Mutating an antibody Fv against the cyanobacterial protein NblA

A helical phenylalanine, its aromatic ring set among aliphatic side chains and arginines, is the most distinctive residue of this site on NblA, the phycobilisome degradation protein of cyanobacteria. The binder is an antibody Fv. All structures here are computational predictions, and every outcome is calculated from the modelled interface rather than measured.

Target sequence: MMTPQVSAPQLSIEQIVLEIFSTRRITRTDRRRLMSMLLAKDFLSSEEQNSINRMFESLRQGAIRVVD

Starting design: VH: EVQLQQSGPELVKPGASVKISCKASGYTSKRFSMHWVKQSHGKSLEWVGYTKIADGKTGYNQKFKSKATLTLDNSSRTAYMELRSLTSEDSAVYYCVRLFYVRGLLLVFYWGQGTTLTVSS VL: DIKMTQSPSSMYASLGERVTITCKASQGIDMFLSWFQQKPGKSPKTLIYRTLLSMDGVPSRFSGSGSGQDYSLTISSLEYEDMGIYYCLQDKNNTLTFGAGTKLELK

Predicted complex (target, then binder):
Amino acid sequence: MMTPQVSAPQLSIEQIVLEIFSTRRITRTDRRRLMSMLLAKDFLSSEEQNSINRMFESLRQGAIRVVD
Amino acid sequence: EVQLQQSGPELVKPGASVKISCKASGYTSKRFSMHWVKQSHGKSLEWVGYTKIADGKTGYNQKFKSKATLTLDNSSRTAYMELRSLTSEDSAVYYCVRLFYVRGLLLVFYWGQGTTLTVSS
Amino acid sequence: DIKMTQSPSSMYASLGERVTITCKASQGIDMFLSWFQQKPGKSPKTLIYRTLLSMDGVPSRFSGSGSGQDYSLTISSLEYEDMGIYYCLQDKNNTLTFGAGTKLELK
């Protein structure tokens, strides 16, 4: 049975995306880090998928700037 | 890292059939598709179809429905493409490509090394 | 079907030059666009996913941009090893559609 998650201190996909929304910028390091995390997973949760989709929608709308 | 190993080059006569294999290693996930791509004369790329690893379902480009049969041996993680009634127009390099789908987010394209098919009389 | 118009079909560029290759889709593809490189006699190597996401080991000089129907791959400073053919690929509608390729040659 699953209790609220207590995991190793590493950034989650949601946390990286939240940081990107906070700064309104997506760096080259962010993009490489997101790709590395996605490649390591067999499965994305609905929350993870929604976070990535919101990020791309915001990029499409110009609300997040690509830097580097 | 994902690796895709394809079977070796094939030299065949018109009218024959050939079966090309593509074995995946690295990831154990069942949430990806194996796609096949034809490259004619080192230039034009055409999608042939796919096999979903989870359930073996296939989809085909209509252009290739009468030419290709896609199958999967899930226990060995090997996808197969059989090409039938070969003509010289089937001579090409054929690639398998592993795609990992998550609700319209296409994450990874891993390409096999290619299998050269030569159909000659 | 979604058609991909890639341009130019070929180009010559000098070392250190900024190079831009474009793909235009016949309809909006919502950033479902990838770029890959193919060197002579080699299998394709994927560079960029979903317009912006770089594969590990891809040099930082490679970047993607675009939205809607219009997409670009940029090499900020061309190096000798960048010679080859570049392709775009869209995957929005359960089919894969490729650009015709851009052959990049050193001057």
């Amino acid at each position: 049975m699953m209790t609220p998650q207590v995991s190793a201190p590493q950034l989650s996909i949601e946390q990286i995306v939240l940081e990107i929304f906070s700064t309104r910028r997506i760096t080259r390091t962010d993009r490489r880090r997101l790709m590395s995390m996605l490649l390591a997973k067999d499965f994305l949760s609905s929350e993870e998928q929604n976070s990535i989709n919101r990020m791309f929608e915001s990029l499409r709308q110009g609300a997040i700037r690509v830097v580097d | 890292e994902v690796q895709l190993q394809q079977s070796g080059p094939e030299l065949v006569k018109p009218g024959a059939s050939v079966k090309i294999s593509c074995k995946a290693s690295g990831y154990t996930s069942k949430r990806f598709s194996m796609h096949w791509v034809k490259q004619s004369h080192g230039k034009s790329l055409e999608w042939v179809g796919y096999t979903k690893i989870a359930d073996g379902k296939t989809g085909y480009n209509q252009k290739f429905k009468s030419k290709a049969t896609l199958t999967l041996d899930n226990s060995s993680r090997t996808a197969y493409m059989e090409l039938r009634s070969l003509t010289s127009e089937d001579s090409a390099v054929y690639y398998c490509v592993r795609l990992f789908y998550v609700r319209g987010l296409l994450l990874v394209f891993y390409w096999g090394q290619g299998t050269t098919l030569t159909v000659s009389s | 079907d979604i058609k991909m118009t890639q341009s130019p079909s070929s180009m010559y560029a000098s070392l250190g030059e900024r190079v831009t290759i474009t793909c235009k889709a016949s309809q909006g593809i919502d950033m479902f666009l990838s770029w890959f490189q193919q060197k002579p006699g080699k299998s394709p190597k994927t560079l960029i996913y979903r317009t912006l996401l770089s594969m590990d080991g891809v040099p930082s000089r490679f970047s993607g941009s675009g939205s809607g129907q219009d997409y670009s791959l940029t090499i900020s400073s061309l190096e000798y090893e960048d010679m080859g053919i570049y392709y775009c690929l869209q995957d929005k509608n359960n089919t894969l559609t490729f650009g015709a390729g851009t052959k990049l040659e050193l001057k």

Residues are numbered sequentially along each chain, not by an antibody convention. The phenylalanine is target Phe56, and in the starting model it meets heavy-chain Leu105 and light-chain Met31, Arg50 and Leu53. The heavy chain also reaches a target loop running from Lys41 to Leu44. Each variant is made from the running best, initially the starting design, and compared with it.

1. Heavy-chain p.Phe100Met leaves computed binding about the same. The phenylalanine, in CDR-H3, rests against target Asp42, whereas methionine only grazes target Leu38 and Lys41. The ring appears to contribute little in this pose, and the running best is unchanged.

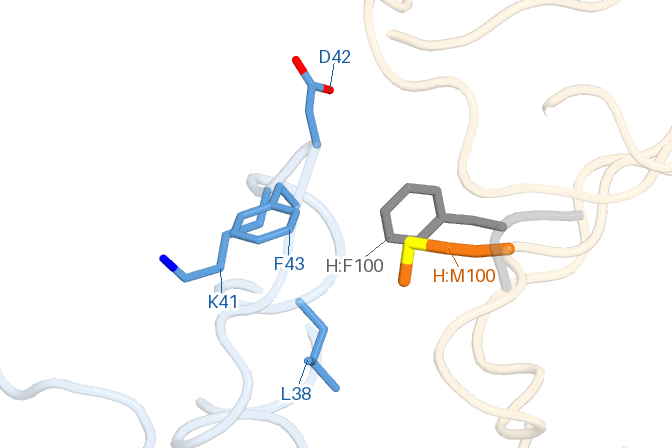
Heavy-chain p.Phe100Met near target Leu38, Lys41 and Asp42, with the old side chain gray, the new one orange and target residues blue. Each close-up shows one of several predicted models, with close polar atoms joined by dashes; only those that persist from model to model count as bonds in the text.

2. Light-chain p.Leu53Met makes no appreciable difference to predicted binding and is not kept. This CDR-L2 leucine lies against target Arg31, Met35 and Phe56. Methionine retains Arg31 and Phe56, while heavy-chain Leu105 loses its own contact with Phe56. Another nonpolar side chain of similar size seems an adequate substitute.

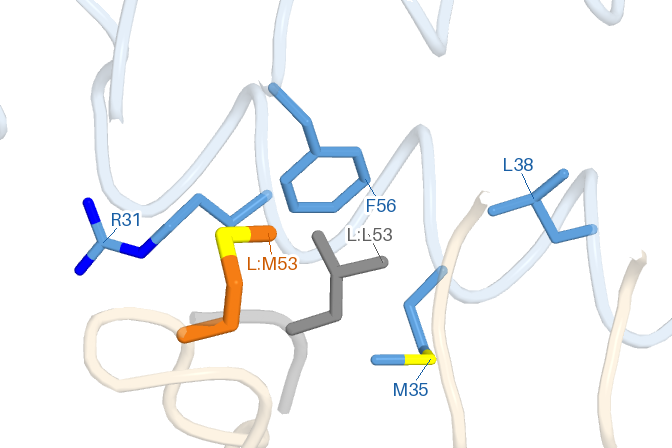
Light-chain p.Leu53Met with target Arg31, Met35 and Phe56.

3. With heavy-chain p.Tyr110Lys + light-chain p.Leu53Arg, computed binding goes down, and both are discarded. Tyr110 in CDR-H3 originally touches target Leu39, and Leu53 touches the patch around target Phe56. The variant cannot be placed reliably on the target. Both mutations bring charge to largely nonpolar contacts, so either could be responsible.

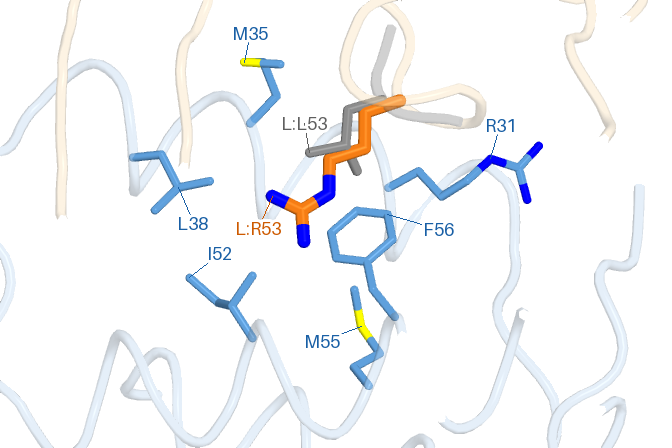
Light-chain p.Leu53Arg, laid onto the earlier pose beside target Arg31, Met35 and Phe56.

4. Heavy-chain p.Ser29Lys + p.Arg103Leu is predicted to bind about as tightly as the running best. In CDR-H1, Ser29 touches target Asp42; lysine forms a salt bridge with it and also reaches target Lys41. In CDR-H3, Leu103 meets target Gln49 as the arginine does, but neighboring Val102 loses that contact. The new salt bridge brings no net benefit in this pairing, and neither mutation is kept.

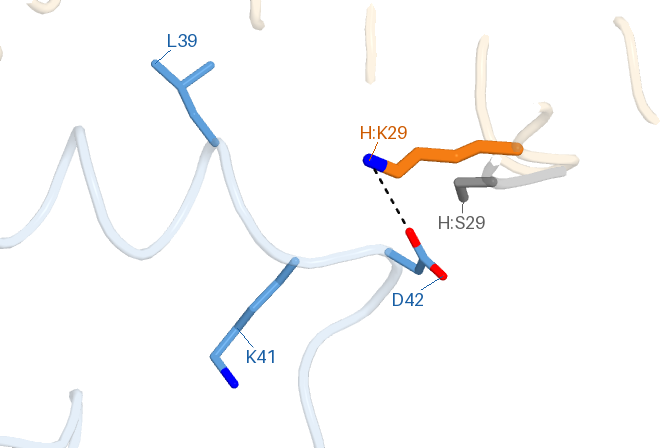
Heavy-chain p.Ser29Lys with target Leu39, Lys41 and Asp42.

5. Light-chain p.Tyr49His + p.Leu53Gln is predicted to bind more weakly and is dropped. Framework Tyr49 and Leu53 both lie against target Met35 in the running best, but the variant yields no dependable pose. More polar side chains plausibly suit a methionine surface less well, although the two effects cannot be separated.

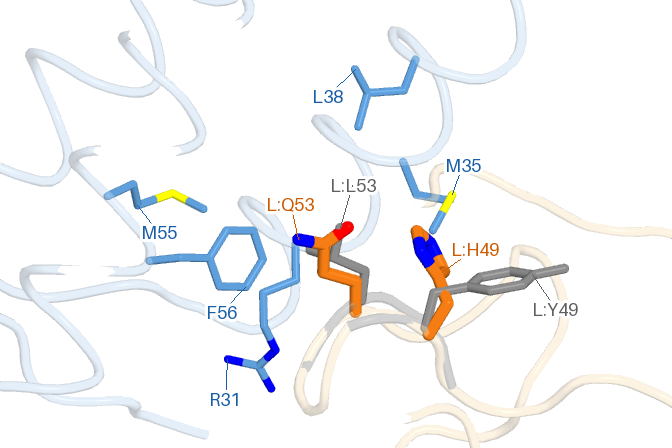
Light-chain p.Tyr49His + p.Leu53Gln, superimposed on the earlier pose near target Arg31, Met35 and Phe56.

6. Computed binding holds steady with heavy-chain p.Tyr27His. This CDR-H1 tyrosine only brushes target Leu39, and histidine is similarly peripheral to Leu39 and Lys41. Elsewhere, heavy-chain Arg31 gains contact with target Asp42 and heavy-chain Leu105 leaves target Phe56. The tyrosine stays.

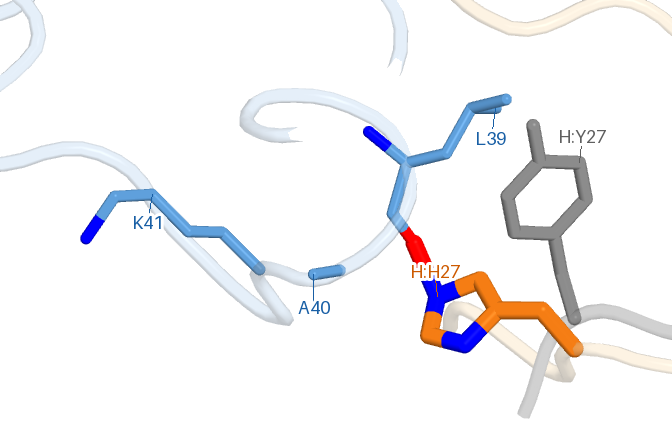
Heavy-chain p.Tyr27His near target Leu39, Ala40 and Lys41, with the old binder laid onto the new pose.

7. Light-chain p.Leu52Glu lowers computed binding and is not retained. The CDR-L2 leucine sits against target Leu59 and Val66, and its backbone hydrogen-bonds to target Arg31. With glutamate, the placement of the Fv becomes uncertain. A likely cause is the cost of stripping water from a carboxylate beside hydrocarbon side chains.

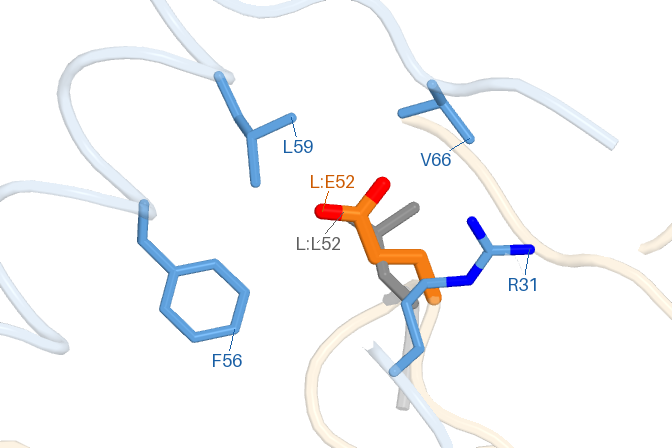
Light-chain p.Leu52Glu, overlaid on the earlier pose with target Arg31, Leu59 and Val66.

8. Light-chain p.Met31Glu leaves predicted binding essentially level. This CDR-L1 residue trades contact with target Phe56 for a salt bridge to target Arg60, and the pose shifts. Among other changes, heavy-chain Leu106 replaces Leu105 against Phe56, and light-chain Ser54 replaces Leu52 in hydrogen-bonding to target Arg31. Gains and losses may cancel, and the running best stands.

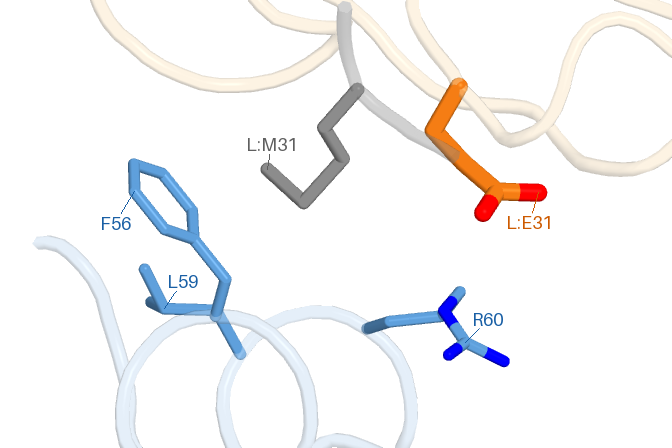
Light-chain p.Met31Glu with target Phe56, Leu59 and Arg60.

9. Heavy-chain p.Tyr27Trp has little effect on computed binding and is set aside. The tyrosine's marginal contact with target Leu39 gives way to a tryptophan with no consistent partner. The pose shifts and loses contacts with target Arg31, Phe43 and Gln49; why this costs so little is unclear.

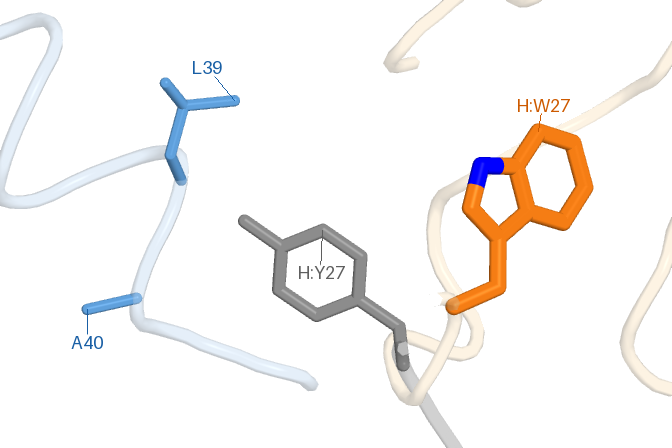
Heavy-chain p.Tyr27Trp beside target Leu39 and Ala40.

10. With light-chain p.Leu52Phe, predicted binding is about the same, so leucine remains. Phenylalanine preserves the backbone hydrogen bond to target Arg31 and the contact with Leu59, but leans toward target Arg31 and Phe56 in place of Val66. Heavy-chain contacts with target Phe43 and Gln49 lapse. Together with variant 7, this suggests that the position accepts some extra bulk more readily than a negative charge.

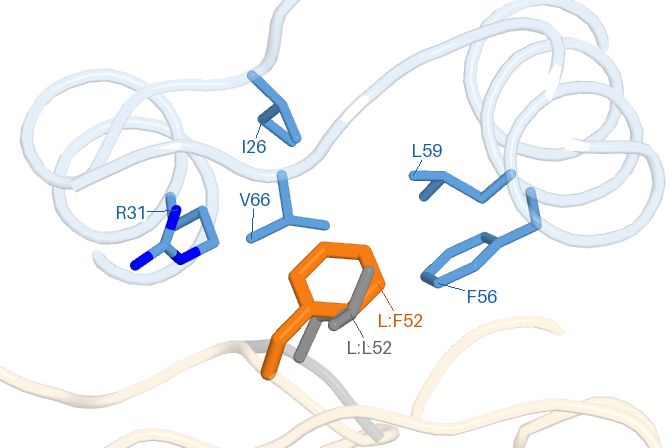
Light-chain p.Leu52Phe among target Arg31, Phe56, Leu59 and Val66.

11. Light-chain p.Leu53Lys is predicted to bind more weakly and is discarded. Where leucine fits against target Arg31, Met35 and Phe56, lysine gives no trustworthy pose. Unlike variants 3 and 5, this one isolates the position. Since methionine is tolerated, the probable difficulty is positive charge in a nonpolar patch bordered by an arginine.

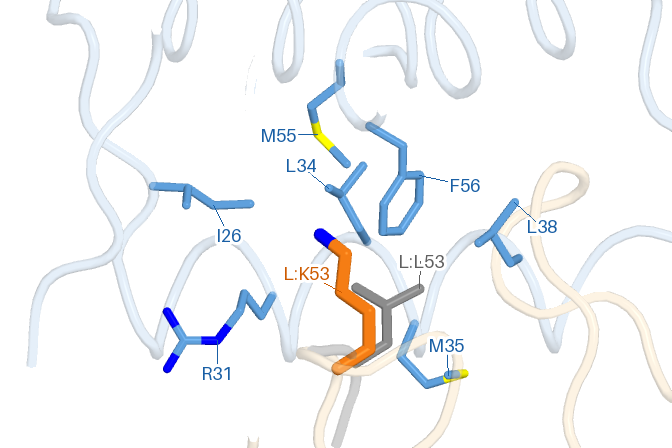
Light-chain p.Leu53Lys, laid onto the earlier pose among target Arg31, Met35 and Phe56.

12. With light-chain p.Met31Phe, computed binding goes up, and the variant becomes the running best. Methionine touches target Phe56, whereas the new ring lies against target Arg60, whose flat guanidinium group generally pairs well with aromatics. In the shifted pose, light-chain Asp30 forms a salt bridge with Arg60, the backbone of heavy-chain Lys30 hydrogen-bonds to target Asp42, and heavy-chain Phe100 reaches target Leu39. Some contacts with target Phe43, Leu44 and Gln49 disappear. The gain may owe as much to this rearrangement as to the ring itself.

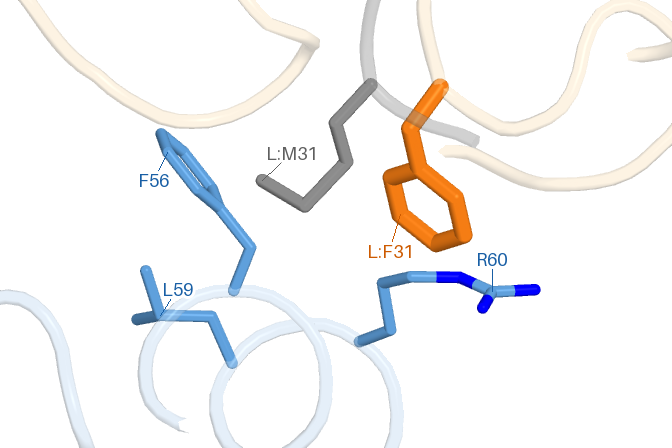
Light-chain p.Met31Phe with target Phe56, Leu59 and Arg60.

13. Heavy-chain p.Arg31Met + p.Leu105Ala is predicted to bind more tightly, and both mutations join the running best. Before the change, Arg31 in CDR-H1 hydrogen-bonds to the backbone of target Asp42; methionine instead settles against target Phe43 and Leu44. In CDR-H3, Leu105 by now only skims target Ile52, Asn53 and Phe56, and alanine just reaches Phe56. Heavy-chain Thr28 and Lys30 gain hydrogen bonds to the target backbone, while light-chain Asp30 loses its salt bridge and light-chain Tyr49 leaves target Met35. A better nonpolar match to the target loop is a plausible explanation, but neither mutation is tested alone.

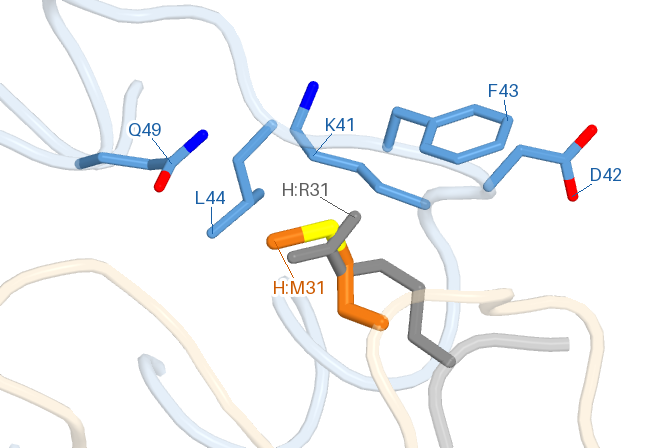
Heavy-chain p.Arg31Met beside target Asp42, Phe43 and Leu44.

14. Heavy-chain p.Val108Asp + light-chain p.Leu52Trp brings computed binding down and is not carried forward. Both positions keep their partners: target Met35 for residue 108 in CDR-H3, and target Leu59 and Val66 for residue 52. Heavy-chain Ser29 and Lys30 lose hydrogen bonds to the target loop, although contacts form elsewhere, including the salt bridge of light-chain Asp30. A carboxylate against methionine, an oversized indole, or both could account for the decline.

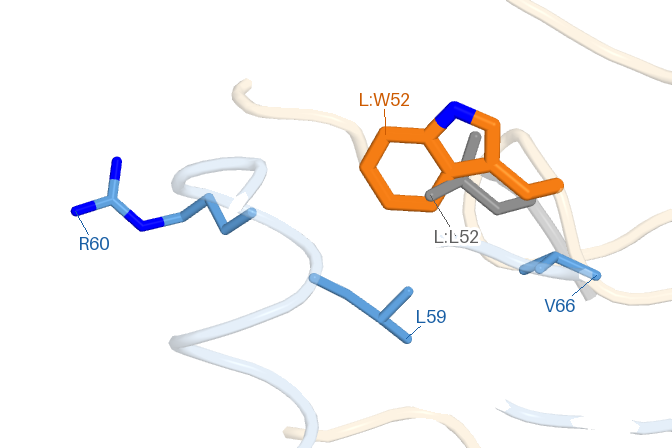
Light-chain p.Leu52Trp with target Leu59, Arg60 and Val66.

15. Light-chain p.Phe31Met raises computed binding and is kept. The restored methionine lies against target Arg60, as the ring does, rather than returning to target Phe56. Heavy-chain Lys30, Met31 and Phe100 gain contacts with target Asp42, Lys41 and Met35 respectively, while some heavy-chain hydrogen bonds are lost. The local contact does not explain the result. Because the opposite exchange helps in variant 12, the preference here appears to depend on the accompanying heavy-chain sequence and pose.

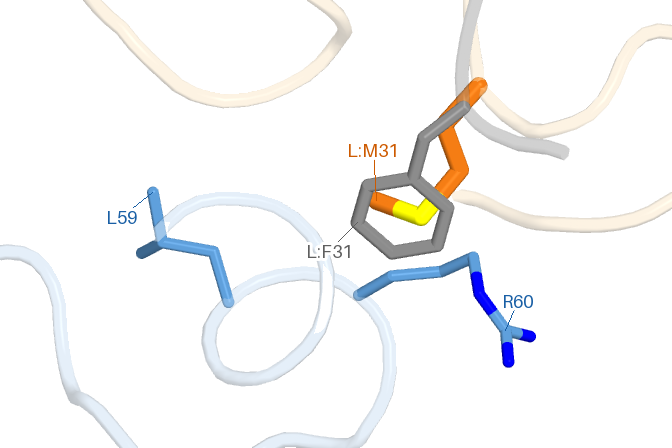
Light-chain p.Phe31Met beside target Leu59 and Arg60.

Variant 15 is the overall best and is predicted to bind far more tightly than the starting design, though confidence in its modelled interface is only moderate. With the light chain restored, it differs from the start only by heavy-chain p.Arg31Met + p.Leu105Ala.

Final design: VH: EVQLQQSGPELVKPGASVKISCKASGYTSKMFSMHWVKQSHGKSLEWVGYTKIADGKTGYNQKFKSKATLTLDNSSRTAYMELRSLTSEDSAVYYCVRLFYVRGALLVFYWGQGTTLTVSS VL: DIKMTQSPSSMYASLGERVTITCKASQGIDMFLSWFQQKPGKSPKTLIYRTLLSMDGVPSRFSGSGSGQDYSLTISSLEYEDMGIYYCLQDKNNTLTFGAGTKLELK

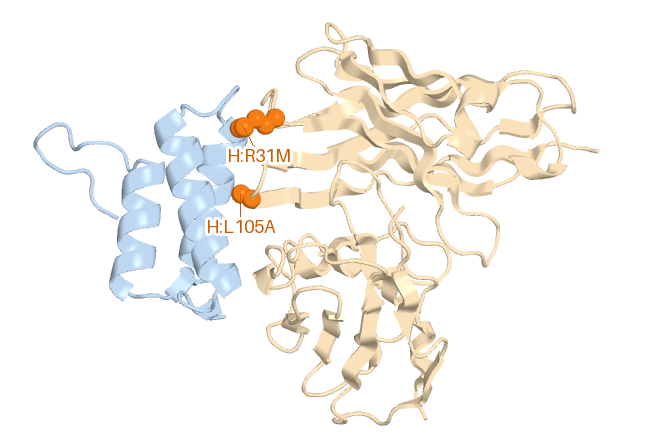
The whole final complex, with the target pale blue, the binder pale orange and the side chains that differ from the start as orange spheres.

The predictions favor a binder that covers both the helical surface around target Phe56 and the Lys41 to Leu44 loop with largely nonpolar side chains. On the heavy chain, they favor methionine at position 31, spread along the loop, together with a small alanine at 105 beside Phe56. Heavy-chain Phe100, Val102 and Leu106 extend this cover over target Met35, Leu38, Leu39 and Ile52. On the light chain, positions 52 and 53 suit moderately sized hydrophobic residues facing target Phe56, Leu59 and Val66: leucine serves at both, with phenylalanine tolerated at 52 and methionine at 53. Light-chain position 31 meets target Arg60, with methionine or phenylalanine preferred according to context. Polar contacts complete the model, as light-chain Ser54 hydrogen-bonds to target Arg28 and Arg31 and light-chain Asp56 pairs with target Arg32.

The clearest things to avoid are glutamate at light-chain 52 and lysine at light-chain 53. Charge at heavy-chain 108 or 110, and light-chain His49, Trp52, Arg53 or Gln53, are also suspect, though seen only in paired mutations. Variants that introduce a salt-bridge partner for target Asp42 or Arg60 show no net computed gain, so the predictions favor matching the nonpolar surface first.